Antibody Fv replacements against a bacterial DUF2508 family protein

The target is a bacterial DUF2508 family protein, possibly just one domain of it: MFGKKKNPATYDEKYLLQELMMTKKAMYTAYSNLDNVTDPDLIDCYIYQLNSEQKRYNYLLAKAKESQLSASEF

The starting Fv, with its heavy and light chains each numbered sequentially, is: VH: QVQLVQSGAEVKKPGASVKVSCKASGYRFIIYNISWVRQAPGQGLEWMGWISPLFGSTSYNQKLQGRVTMTTDTSTSTAYMELRSLRSDDTAVYYCARSIISSEGVLKYWGQGTLVTVSS VL: DIVMTQSPDSLAVSLGERATINCKSSQSLFDLIDQKNTLTWYQQKPGQPPKLLIYWASTRASGVPDRFSGSGSGTDFTLTISSLQAEDVAVYYCQSGYDGTITFGQGTKLEIK

In silico complex, binder last:
């Protein structure tokens, strides 16, 4: 029998920051591609990519807030 | 070439609403946030909020929350800012502005401004 | 909410002389994700919208003359005009980076002495 410590899932703070940086860079790349593309299917592809990366960014940011990484610095 | 063209000046009574338009051209409208910034006569700049056309999400200045609604129409590449329950201290020039691609807070492209006068 | 405080509120400088405008933020503007100090400077002349001068604390926007420079980090930032020209008469604003909101400084009016 043991007591359970309530705590959200924790990430290595360095890992979370690296993933946030990579995700934001991927979003900027997709924005840049959208600026230059004319094919309708590619436009849709990049828009889906942005939605995916935005969800990933939101998830990582929430985890960073839980691990005491200050969101105000972002 | 990026251009933001705003609707014309308006005169309103206290308690009315105003809706300012900002028509964008020269870039793919959906991928850049539009900020709204106002300036009362002889005063500094006040950020009102921004809207993402892609996500439909908004962020409002807390001092104006509850009175401001920002929307977009992607079919016309137009952003809108509606301010309700107008007071005399809402008299200002209202600007729309678009960021650079690499920084959402860096406002490079500005509309010409729209004077809204609220007189009792 | 970030508070942005400029000093001085107004400044008179002779043509060809150096003008210095300071901006202080209530919290650090260093963005860990972008690895940049997210401080922006604008110039505004009467009857015109603001014009972007400097972003990321020190990066000069396209078309802005070399006499404009930005420096500083963290909470303390400076806009410098190395040799004032007549057309530099304007109000100058600093602006915080995005953290859900944007905040402008109160402005600094620059005049010819």
């Amino acid at each position: 029998m043991f007591g359970k410590k309530k705590n959200p899932a924790t990430y290595d703070e360095k890992y979370l920051l690296q993933e946030l940086m990579m995700t934001k860079k991927a979003m900027y790349t997709a924005y840049s591609n959208l600026d230059n593309v004319t094919d309708p299917d590619l436009i849709d592809c990049y828009i889906y990519q942005l939605n995916s990366e935005q969800k990933r960014y939101n998830y990582l940011l929430a985890k960073a807030k839980e691990s005491q990484l200050s969101a105000s610095e972002f | 070439q990026v251009q933001l063209v705003q609707s014309g000046a308006e005169v309103k009574k206290p308690g009315a609403s105003v809706k300012v338009s900002c028509k964008a051209s020269g870039y793919r409208f959906i991928i850049y946030n539009i900020s709204w910034v106002r300036q009362a006569p002889g005063q500094g700049l006040e950020w009102m909020g921004w809207i993402s056309p892609l996500f439909g999400s908004t962020s409002y200045n807390q001092k104006l929350q509850g009175r401001v609604t920002m929307t977009t129409d992607t079919s016309t590449s137009t952003a809108y800012m509606e301010l309700r329950s107008l007071r005399s201290d809402d008299t200002a020039v209202y600007y729309c502005a678009r960021s650079i691609i690499s920084s959402e807070g860096v406002l490079k492209y500005w509309g010409q401004g729209t004077l809204v006068t609220v007189s009792s | 909410d970030i508070v942005m405080t400029q000093s001085p509120d107004s400044l008179a400088v002779s043509l060809g002389e150096r003008a210095t405008i300071n901006c202080k933020s209530s919290q650090s503007l260093f963005d860990l994700i972008d690895q940049k100090n997210t401080l922006t400077w604008y110039q505004q002349k009467p009857g015109q919208p603001p014009k972007l001068l400097i972003y990321w604390a020190s990066t000069r926007a396209s078309g802005v003359p070399d006499r404009f420079s930005g420096s500083g980090s963290g909470t303390d930032f400076t806009l410098t005009i190395s040799s004032l020209q007549a057309e530099d008469v304007a109000v100058y604003y600093c602006q915080s980076g995005y953290d859900g909101t944007i905040t402008f400084g109160q402005g600094t009016k620059l005049e010819i002495k």

All structures and changes in binding described here come from computation, not measurement.

1. Q: Is the Fv predicted to bind worse after light L32→I than the starting baseline does? A: No, it is predicted to bind about the same. In CDR-L1, light L32 rests against target E73 and forms a backbone-to-backbone hydrogen bond with it. Isoleucine gives up both and meets target L17 instead. The new hydrophobic contact may offset the loss, and the baseline stays as it is.

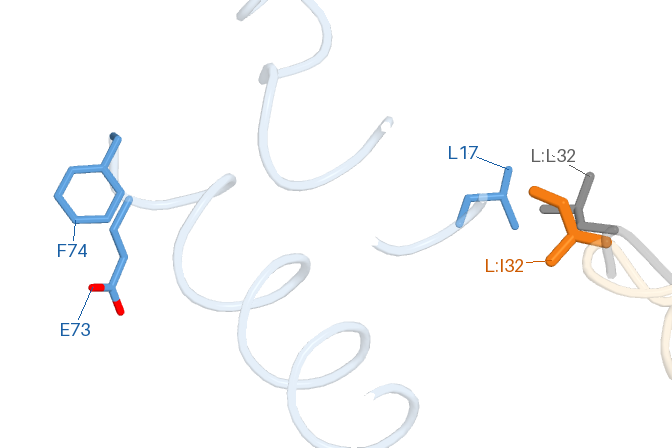
Light L32→I is shown with target L17, E73 and F74, with the old side chain in gray, the new one in orange and target residues in blue. The close-ups each come from a single predicted structure, whose polar contacts are dashed; the text goes by what most predictions agree on, which may be fewer bonds.

2. Q: What is the computed verdict on heavy R28→Y + heavy S102→F? A: Detrimental. Heavy R28, in CDR-H1, hydrogen-bonds to the backbone of target L34 and V37 and lies against I43, while heavy S102, in CDR-H3, only grazes target Y28. The mutant cannot be placed reliably, so its contacts are unknown. Losing arginine's hydrogen bonds is a plausible cost, but the two replacements cannot be separated here.

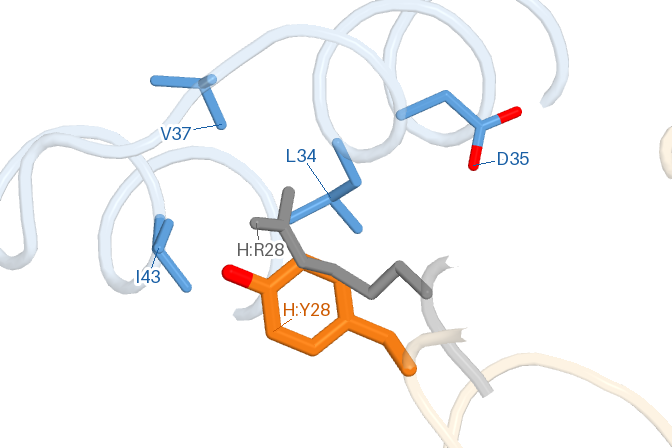
Heavy R28→Y is shown with target L34, D35, V37 and I43.

3. Q: Is heavy I31→V + light F30→G a neutral change for predicted binding? A: No, it is detrimental. Heavy I31 nestles against target Y31, L34 and D35, whereas light F30 just brushes target E73. Valine is one carbon shorter, and glycine removes a whole ring and may loosen CDR-L1. Either could matter, and no dependable structure emerges to tell which.

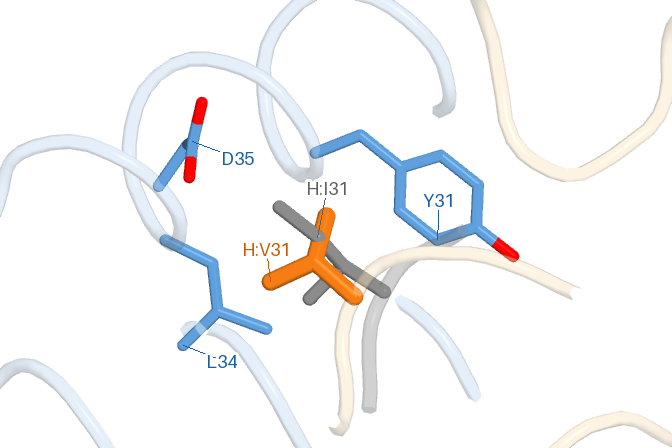
Heavy I31→V is shown with target Y31, L34 and D35.

4. Q: Does heavy Y32→M leave the Fv a worse predicted binder than the baseline? A: Yes, it is expected to bind worse. This CDR-H1 tyrosine leans on target D35 and hydrogen-bonds to it. Methionine has no donor to offer a carboxylate, which may explain the loss, although the mutant's position on the target is too uncertain to confirm it.

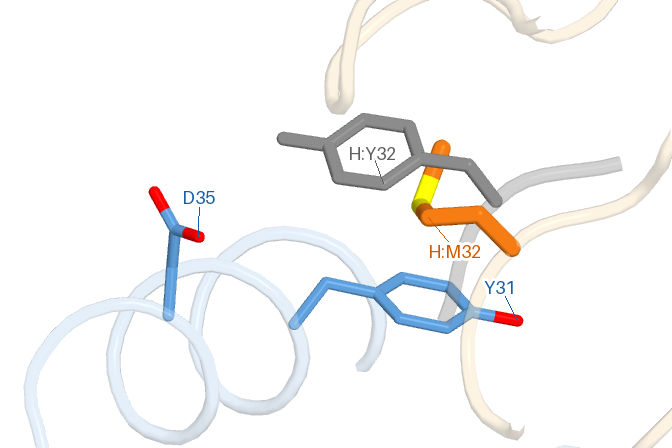
Heavy Y32→M is shown with target Y31 and D35.

5. Q: What is the predicted verdict on light G100→N? A: Neutral. Neither glycine nor asparagine at this CDR-L3 position keeps a consistent contact with the target, so the added amide appears to have nothing to bind. The starting Fv remains the baseline.

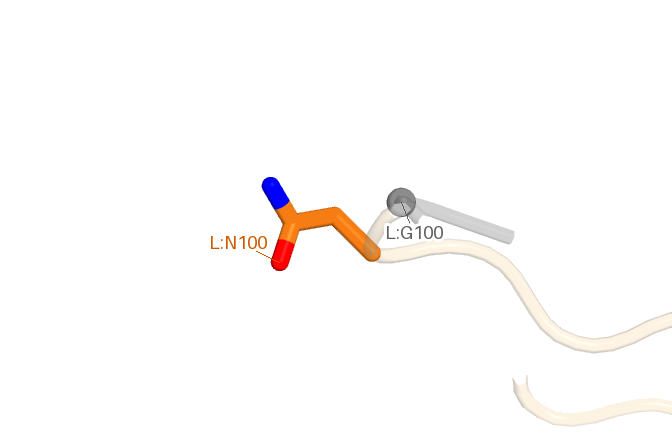
Light G100→N is shown with no target residue near enough to be drawn.

6. Q: Is heavy L54→A + light Q27→A neutral as far as modelled binding goes? A: No, it is strongly detrimental. Heavy L54, in CDR-H2, sits against target I47 and L50, a hydrophobic patch on a helix. Light Q27 hardly reaches target S72. The mutant has no trustworthy bound structure. Stripping leucine from its patch is the likelier cause, but neither replacement is tested alone.

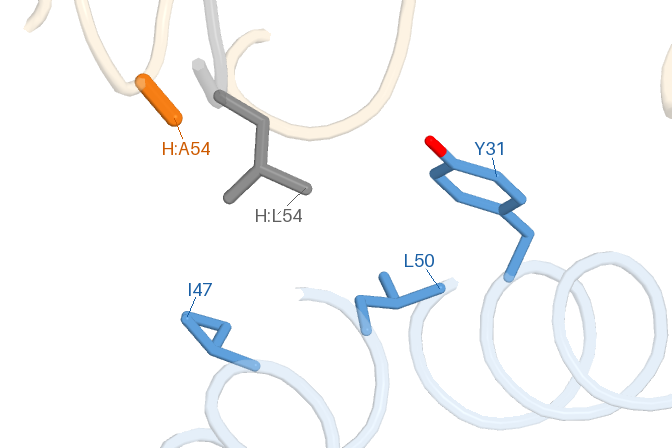
Heavy L54→A is shown with target Y31, I47 and L50, with the mutant laid onto the earlier design's pose.

7. Q: Is the Fv expected to bind worse than the baseline after heavy S102→Y + light D99→N? A: No, it is predicted to bind better. Where heavy S102 only skims target Y28, tyrosine spreads across target K24, M27, Y28 and Y31, a helical surface that offers a ring both aromatic and aliphatic partners. In CDR-L3, light D99 has a faint contact with target F74, and asparagine has no lasting one. The contacts point toward the tyrosine, but the gain belongs to the pair. Both replacements enter the baseline.

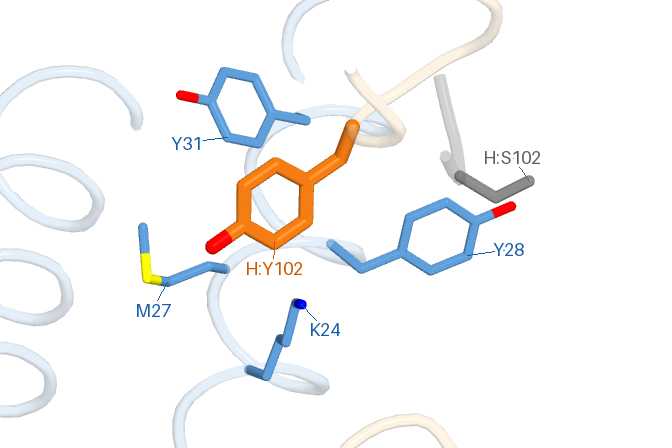
Heavy S102→Y is shown with target K24, M27, Y28 and Y31, with the old binder laid onto the new pose.

8. Q: What verdict does the prediction give on heavy I101→V? A: Neutral. In CDR-H3, heavy I101 touches target Y28, Y31 and S32, while the shorter valine holds no regular contact. The contacts do not explain why this costs so little, though neighboring heavy Y102 may cover enough of that surface. Isoleucine is kept.

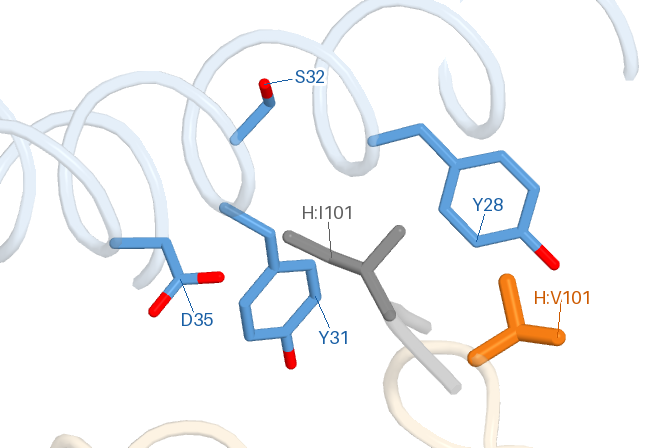
Heavy I101→V is shown with target Y28, Y31, S32 and D35.

9. Q: Is heavy Y32→R a neutral change in computed binding? A: No, it is beneficial. Tyrosine's contact and hydrogen bond with target D35 give way to arginine lying against target Y31, with no salt bridge to D35 seen. Nearby, heavy R28 and heavy I30 both gain contact with target L34, and heavy R28 adds a backbone hydrogen bond to target D35. Heavy I31 and heavy I101 lose target Y31, and light L32 loses target E73. A long cationic side chain suits an aromatic face, and it may also let CDR-H1 settle more favorably. This mutant becomes the baseline.

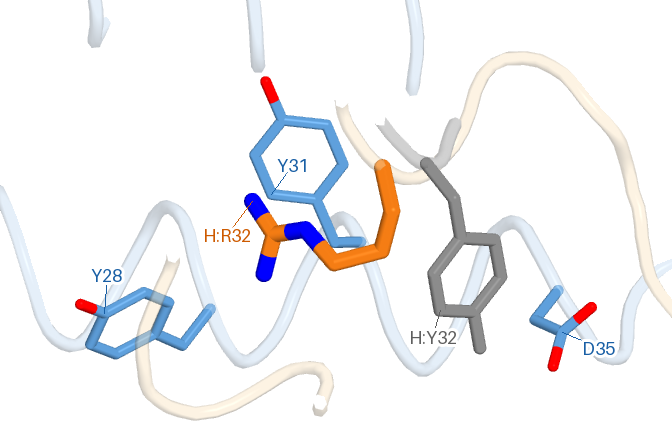
Heavy Y32→R is shown with target Y28, Y31 and D35.

10. Q: Does heavy R28→L + light D34→W make a worse predicted binder than the baseline? A: Yes, it is predicted to bind far worse. Leucine cannot reproduce the side-chain hydrogen bonds from heavy R28 to the backbone of target L34 and V37. Tryptophan cannot replace the salt bridge between light D34, in CDR-L1, and target K24. Two polar anchors thus go at once, and with no reliable complex to inspect, their shares of the loss are unknown.

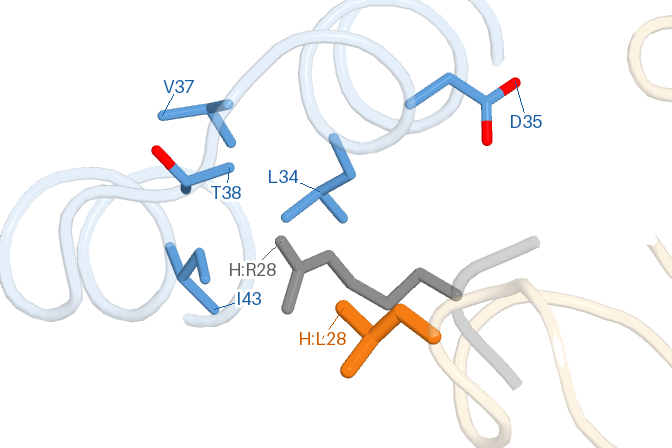
Heavy R28→L is shown with target L34, D35, V37, T38 and I43.

11. Q: What is the modelled verdict on heavy R28→K? A: Neutral. Lysine preserves arginine's hydrogen bonds to the backbone of target L34 and V37, its contacts with L34 and I43, and its backbone hydrogen bond to D35. It also touches D35 and bonds to that residue's backbone, while heavy Y102 gains a hydrogen bond to target S32. Carbonyls exposed where a helix ends welcome a positive donor, and either long basic residue seems to serve. The baseline retains arginine.

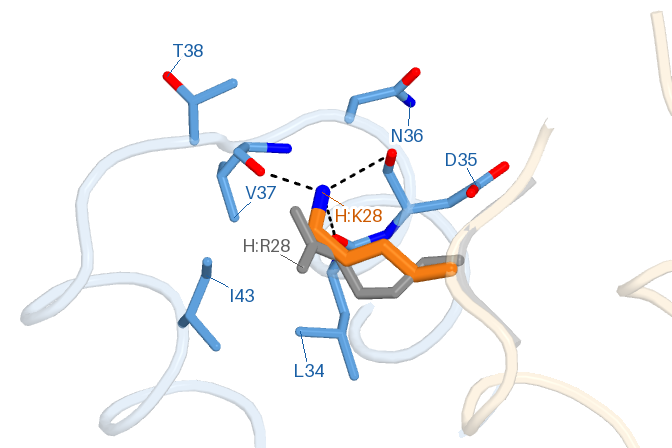
Heavy R28→K is shown with target L34, D35, N36, V37, T38 and I43.

12. Q: Is light N99→F neutral for predicted binding? A: Yes, it is neutral. Asparagine has no stable partner on the target, and phenylalanine merely brushes target S72. Light L32 and light I33 pick up contacts with target E73 and F74, but these additions at the target's C-terminal end appear to be worth little. Asparagine stays.

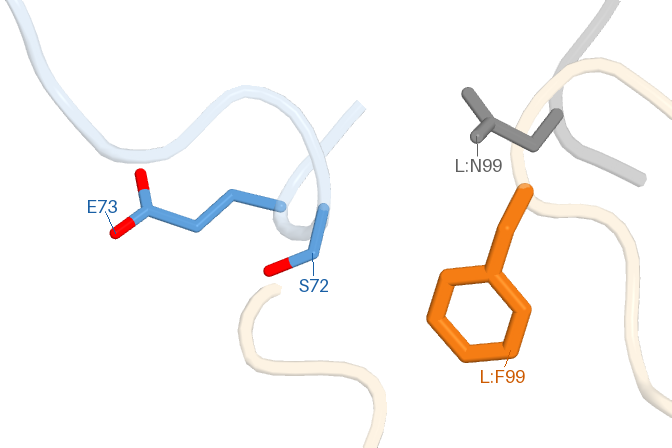
Light N99→F is shown with target S72 and E73.

13. Q: Is predicted binding worse after heavy R32→W than in the baseline? A: Yes, it is worse. Arginine's contact with target Y31 is exchanged for a glancing one with D35. Heavy I31 and heavy Y102 gain target Y31, and the latter also gains S32. However, heavy R28 and heavy I30 lose target L34, and heavy R28 loses its backbone hydrogen bond to target D35. These are the contacts that arrived with arginine, which suggests that the bulky indole cannot support the same seating of CDR-H1.

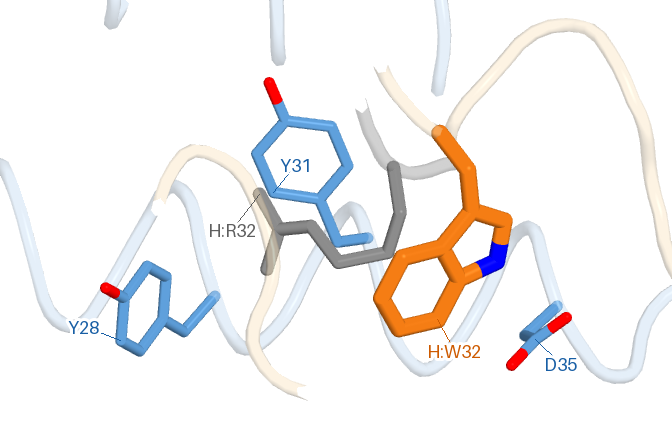
Heavy R32→W is shown with target Y28, Y31 and D35.

14. Q: What is the computed verdict on heavy I30→M? A: Detrimental. This CDR-H1 isoleucine spans target L34 and I47, but methionine reaches only I47, and heavy L54 also loses target Y31. Both side chains are hydrophobic, so shape is the probable difference: a compact, branched one seems to fill the space better than a flexible, straight one.

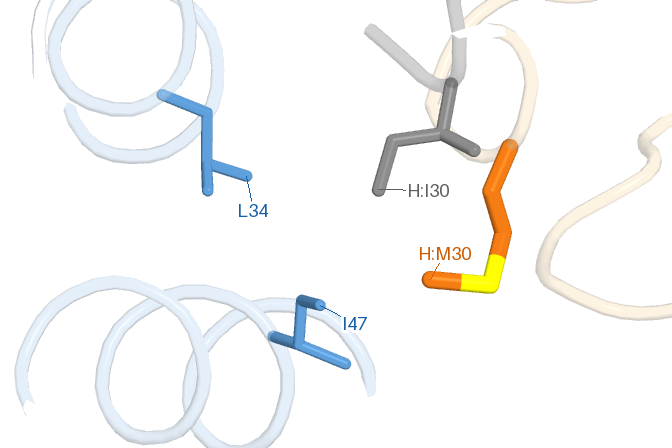
Heavy I30→M is shown with target L34 and I47.

15. Q: Is heavy R28→Y, on its own, a neutral change in predicted binding? A: No, it is detrimental. Tyrosine keeps the contact with target L34 and the backbone hydrogen bond to D35, but loses the bonds to the backbone of L34 and V37 and the contact with I43. Heavy I30 also parts from target L34. Since lysine is tolerated here, the site probably needs a flexible, positively charged donor, which a neutral ring cannot imitate.

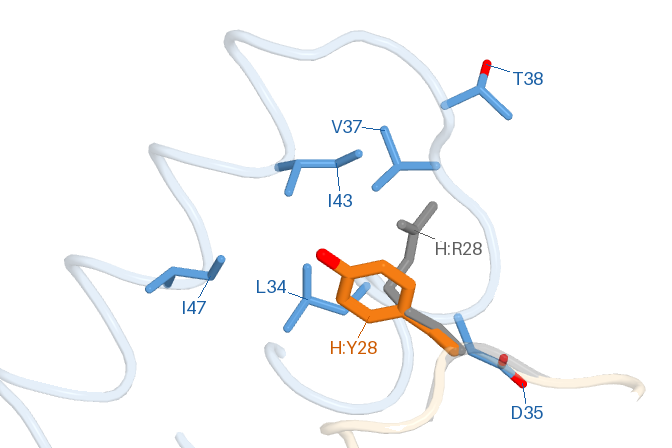
Heavy R28→Y is shown with target L34, D35, V37, T38, I43 and I47.

16. Q: Is the Fv a worse modelled binder than the baseline after light I33→F? A: Yes, it is predicted to bind far worse. In CDR-L1, light I33 fits among target L20, M21, K24 and Y57. Phenylalanine keeps L20 and M21 and reaches L17, but loses K24 and Y57. Light D34 also stops resting against target K24, and heavy L54 loses target Y31. The ring is probably too large or too flat for this recess, unsettling the interface well beyond it.

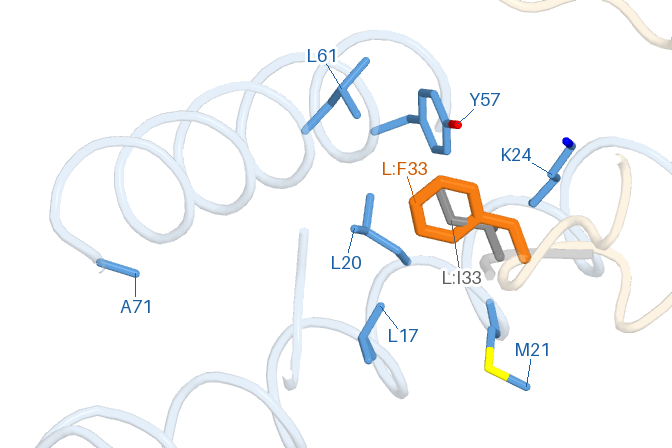
Light I33→F is shown with target L17, L20, M21, K24, Y57, L61 and A71.

17. Q: What is the predicted verdict on heavy Y27→K + heavy R32→H? A: Strongly detrimental. Heavy Y27, in CDR-H1, only grazes target D35, and lysine finds no consistent partner. Histidine gives up arginine's contact with target Y31 and scarcely meets D35. Heavy I31 and heavy I101 regain target Y31, but heavy I30 loses both target L34 and I47, and heavy R28 loses its backbone hydrogen bond to target D35. The loop seems to sit less well, and either replacement could be responsible.

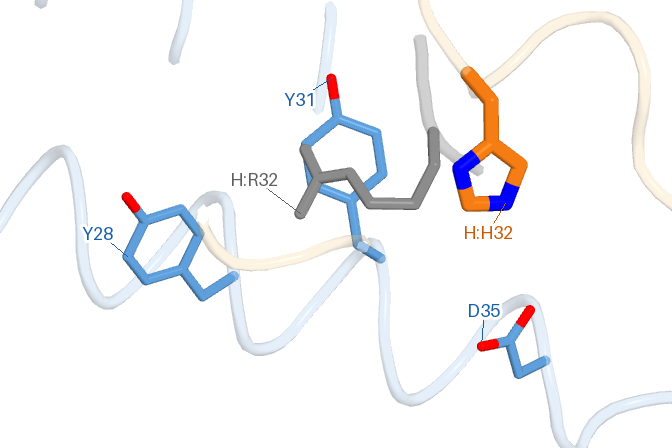
Heavy R32→H is shown with target Y28, Y31 and D35.

18. Q: Is heavy Y27→R neutral as far as computed binding goes? A: No, it is strongly detrimental. Arginine turns a marginal contact with target D35 into a salt bridge, and light D34 gains a hydrogen bond to target Y28. Against that, heavy R28 loses its backbone hydrogen bond to target D35 and heavy L54 loses target Y31. These exchanges hardly explain so large a drop. The tyrosine may help hold CDR-H1 in shape, a role that a new salt bridge would not replace.

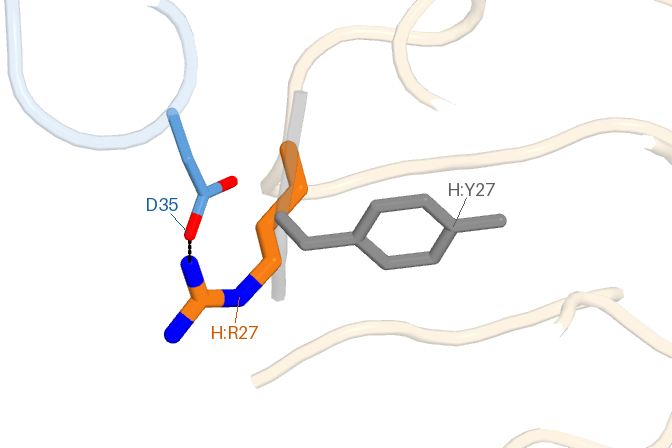
Heavy Y27→R is shown with target D35.

The best design is mutant 9, which carries heavy Y32→R + heavy S102→Y + light D99→N. It is predicted to bind far better than the starting Fv, and its modelled interface is moderately confident.

Its sequence is: VH: QVQLVQSGAEVKKPGASVKVSCKASGYRFIIRNISWVRQAPGQGLEWMGWISPLFGSTSYNQKLQGRVTMTTDTSTSTAYMELRSLRSDDTAVYYCARSIIYSEGVLKYWGQGTLVTVSS VL: DIVMTQSPDSLAVSLGERATINCKSSQSLFDLIDQKNTLTWYQQKPGQPPKLLIYWASTRASGVPDRFSGSGSGTDFTLTISSLQAEDVAVYYCQSGYNGTITFGQGTKLEIK

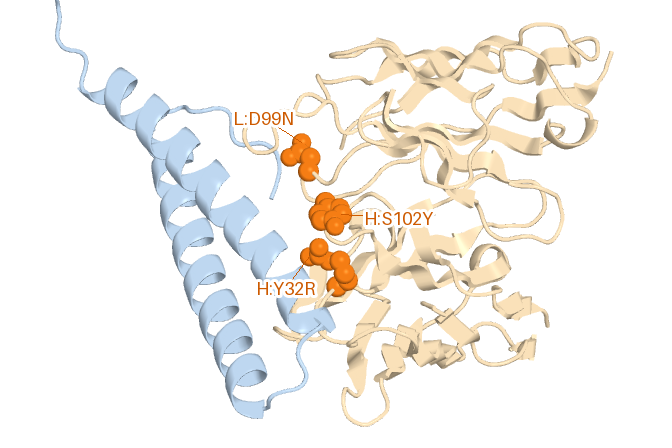
The whole final complex is shown with the target in pale blue, the binder in pale orange and the side chains that differ from the start as orange spheres.

The predictions favor a binder that grips the target's helices with closely fitted hydrophobic side chains and a few charged anchors. Heavy 28 wants arginine or lysine to meet the backbone of target L34 and V37. Heavy 30 favors isoleucine between target L34 and I47, and heavy 32 favors arginine against target Y31. Heavy I31 on target L34 and D35, heavy L54 on target Y31 and L50, and heavy F55 on target L50, N51 and Q54 extend this surface, though none is tested alone. Tyrosine at heavy 102 is favored together with light N99, and in the final model it makes a backbone hydrogen bond to target Y28.

On the light chain, the predictions favor isoleucine at light 33, among target L20, M21, K24 and Y57. Beside it, light D34 supplies a salt bridge to target K24 that looks worth keeping, although it is changed only as part of a pair. Light 32, 99 and 100 and heavy 101 tolerate the single replacements tried, without predicted gain.

The models argue against tyrosine at heavy 28, methionine at heavy 30, methionine or tryptophan at heavy 32, phenylalanine at light 33, and trading heavy Y27 for a basic residue. A larger ring or an extra salt bridge is a poor predicted bargain when it disturbs the contacts around it.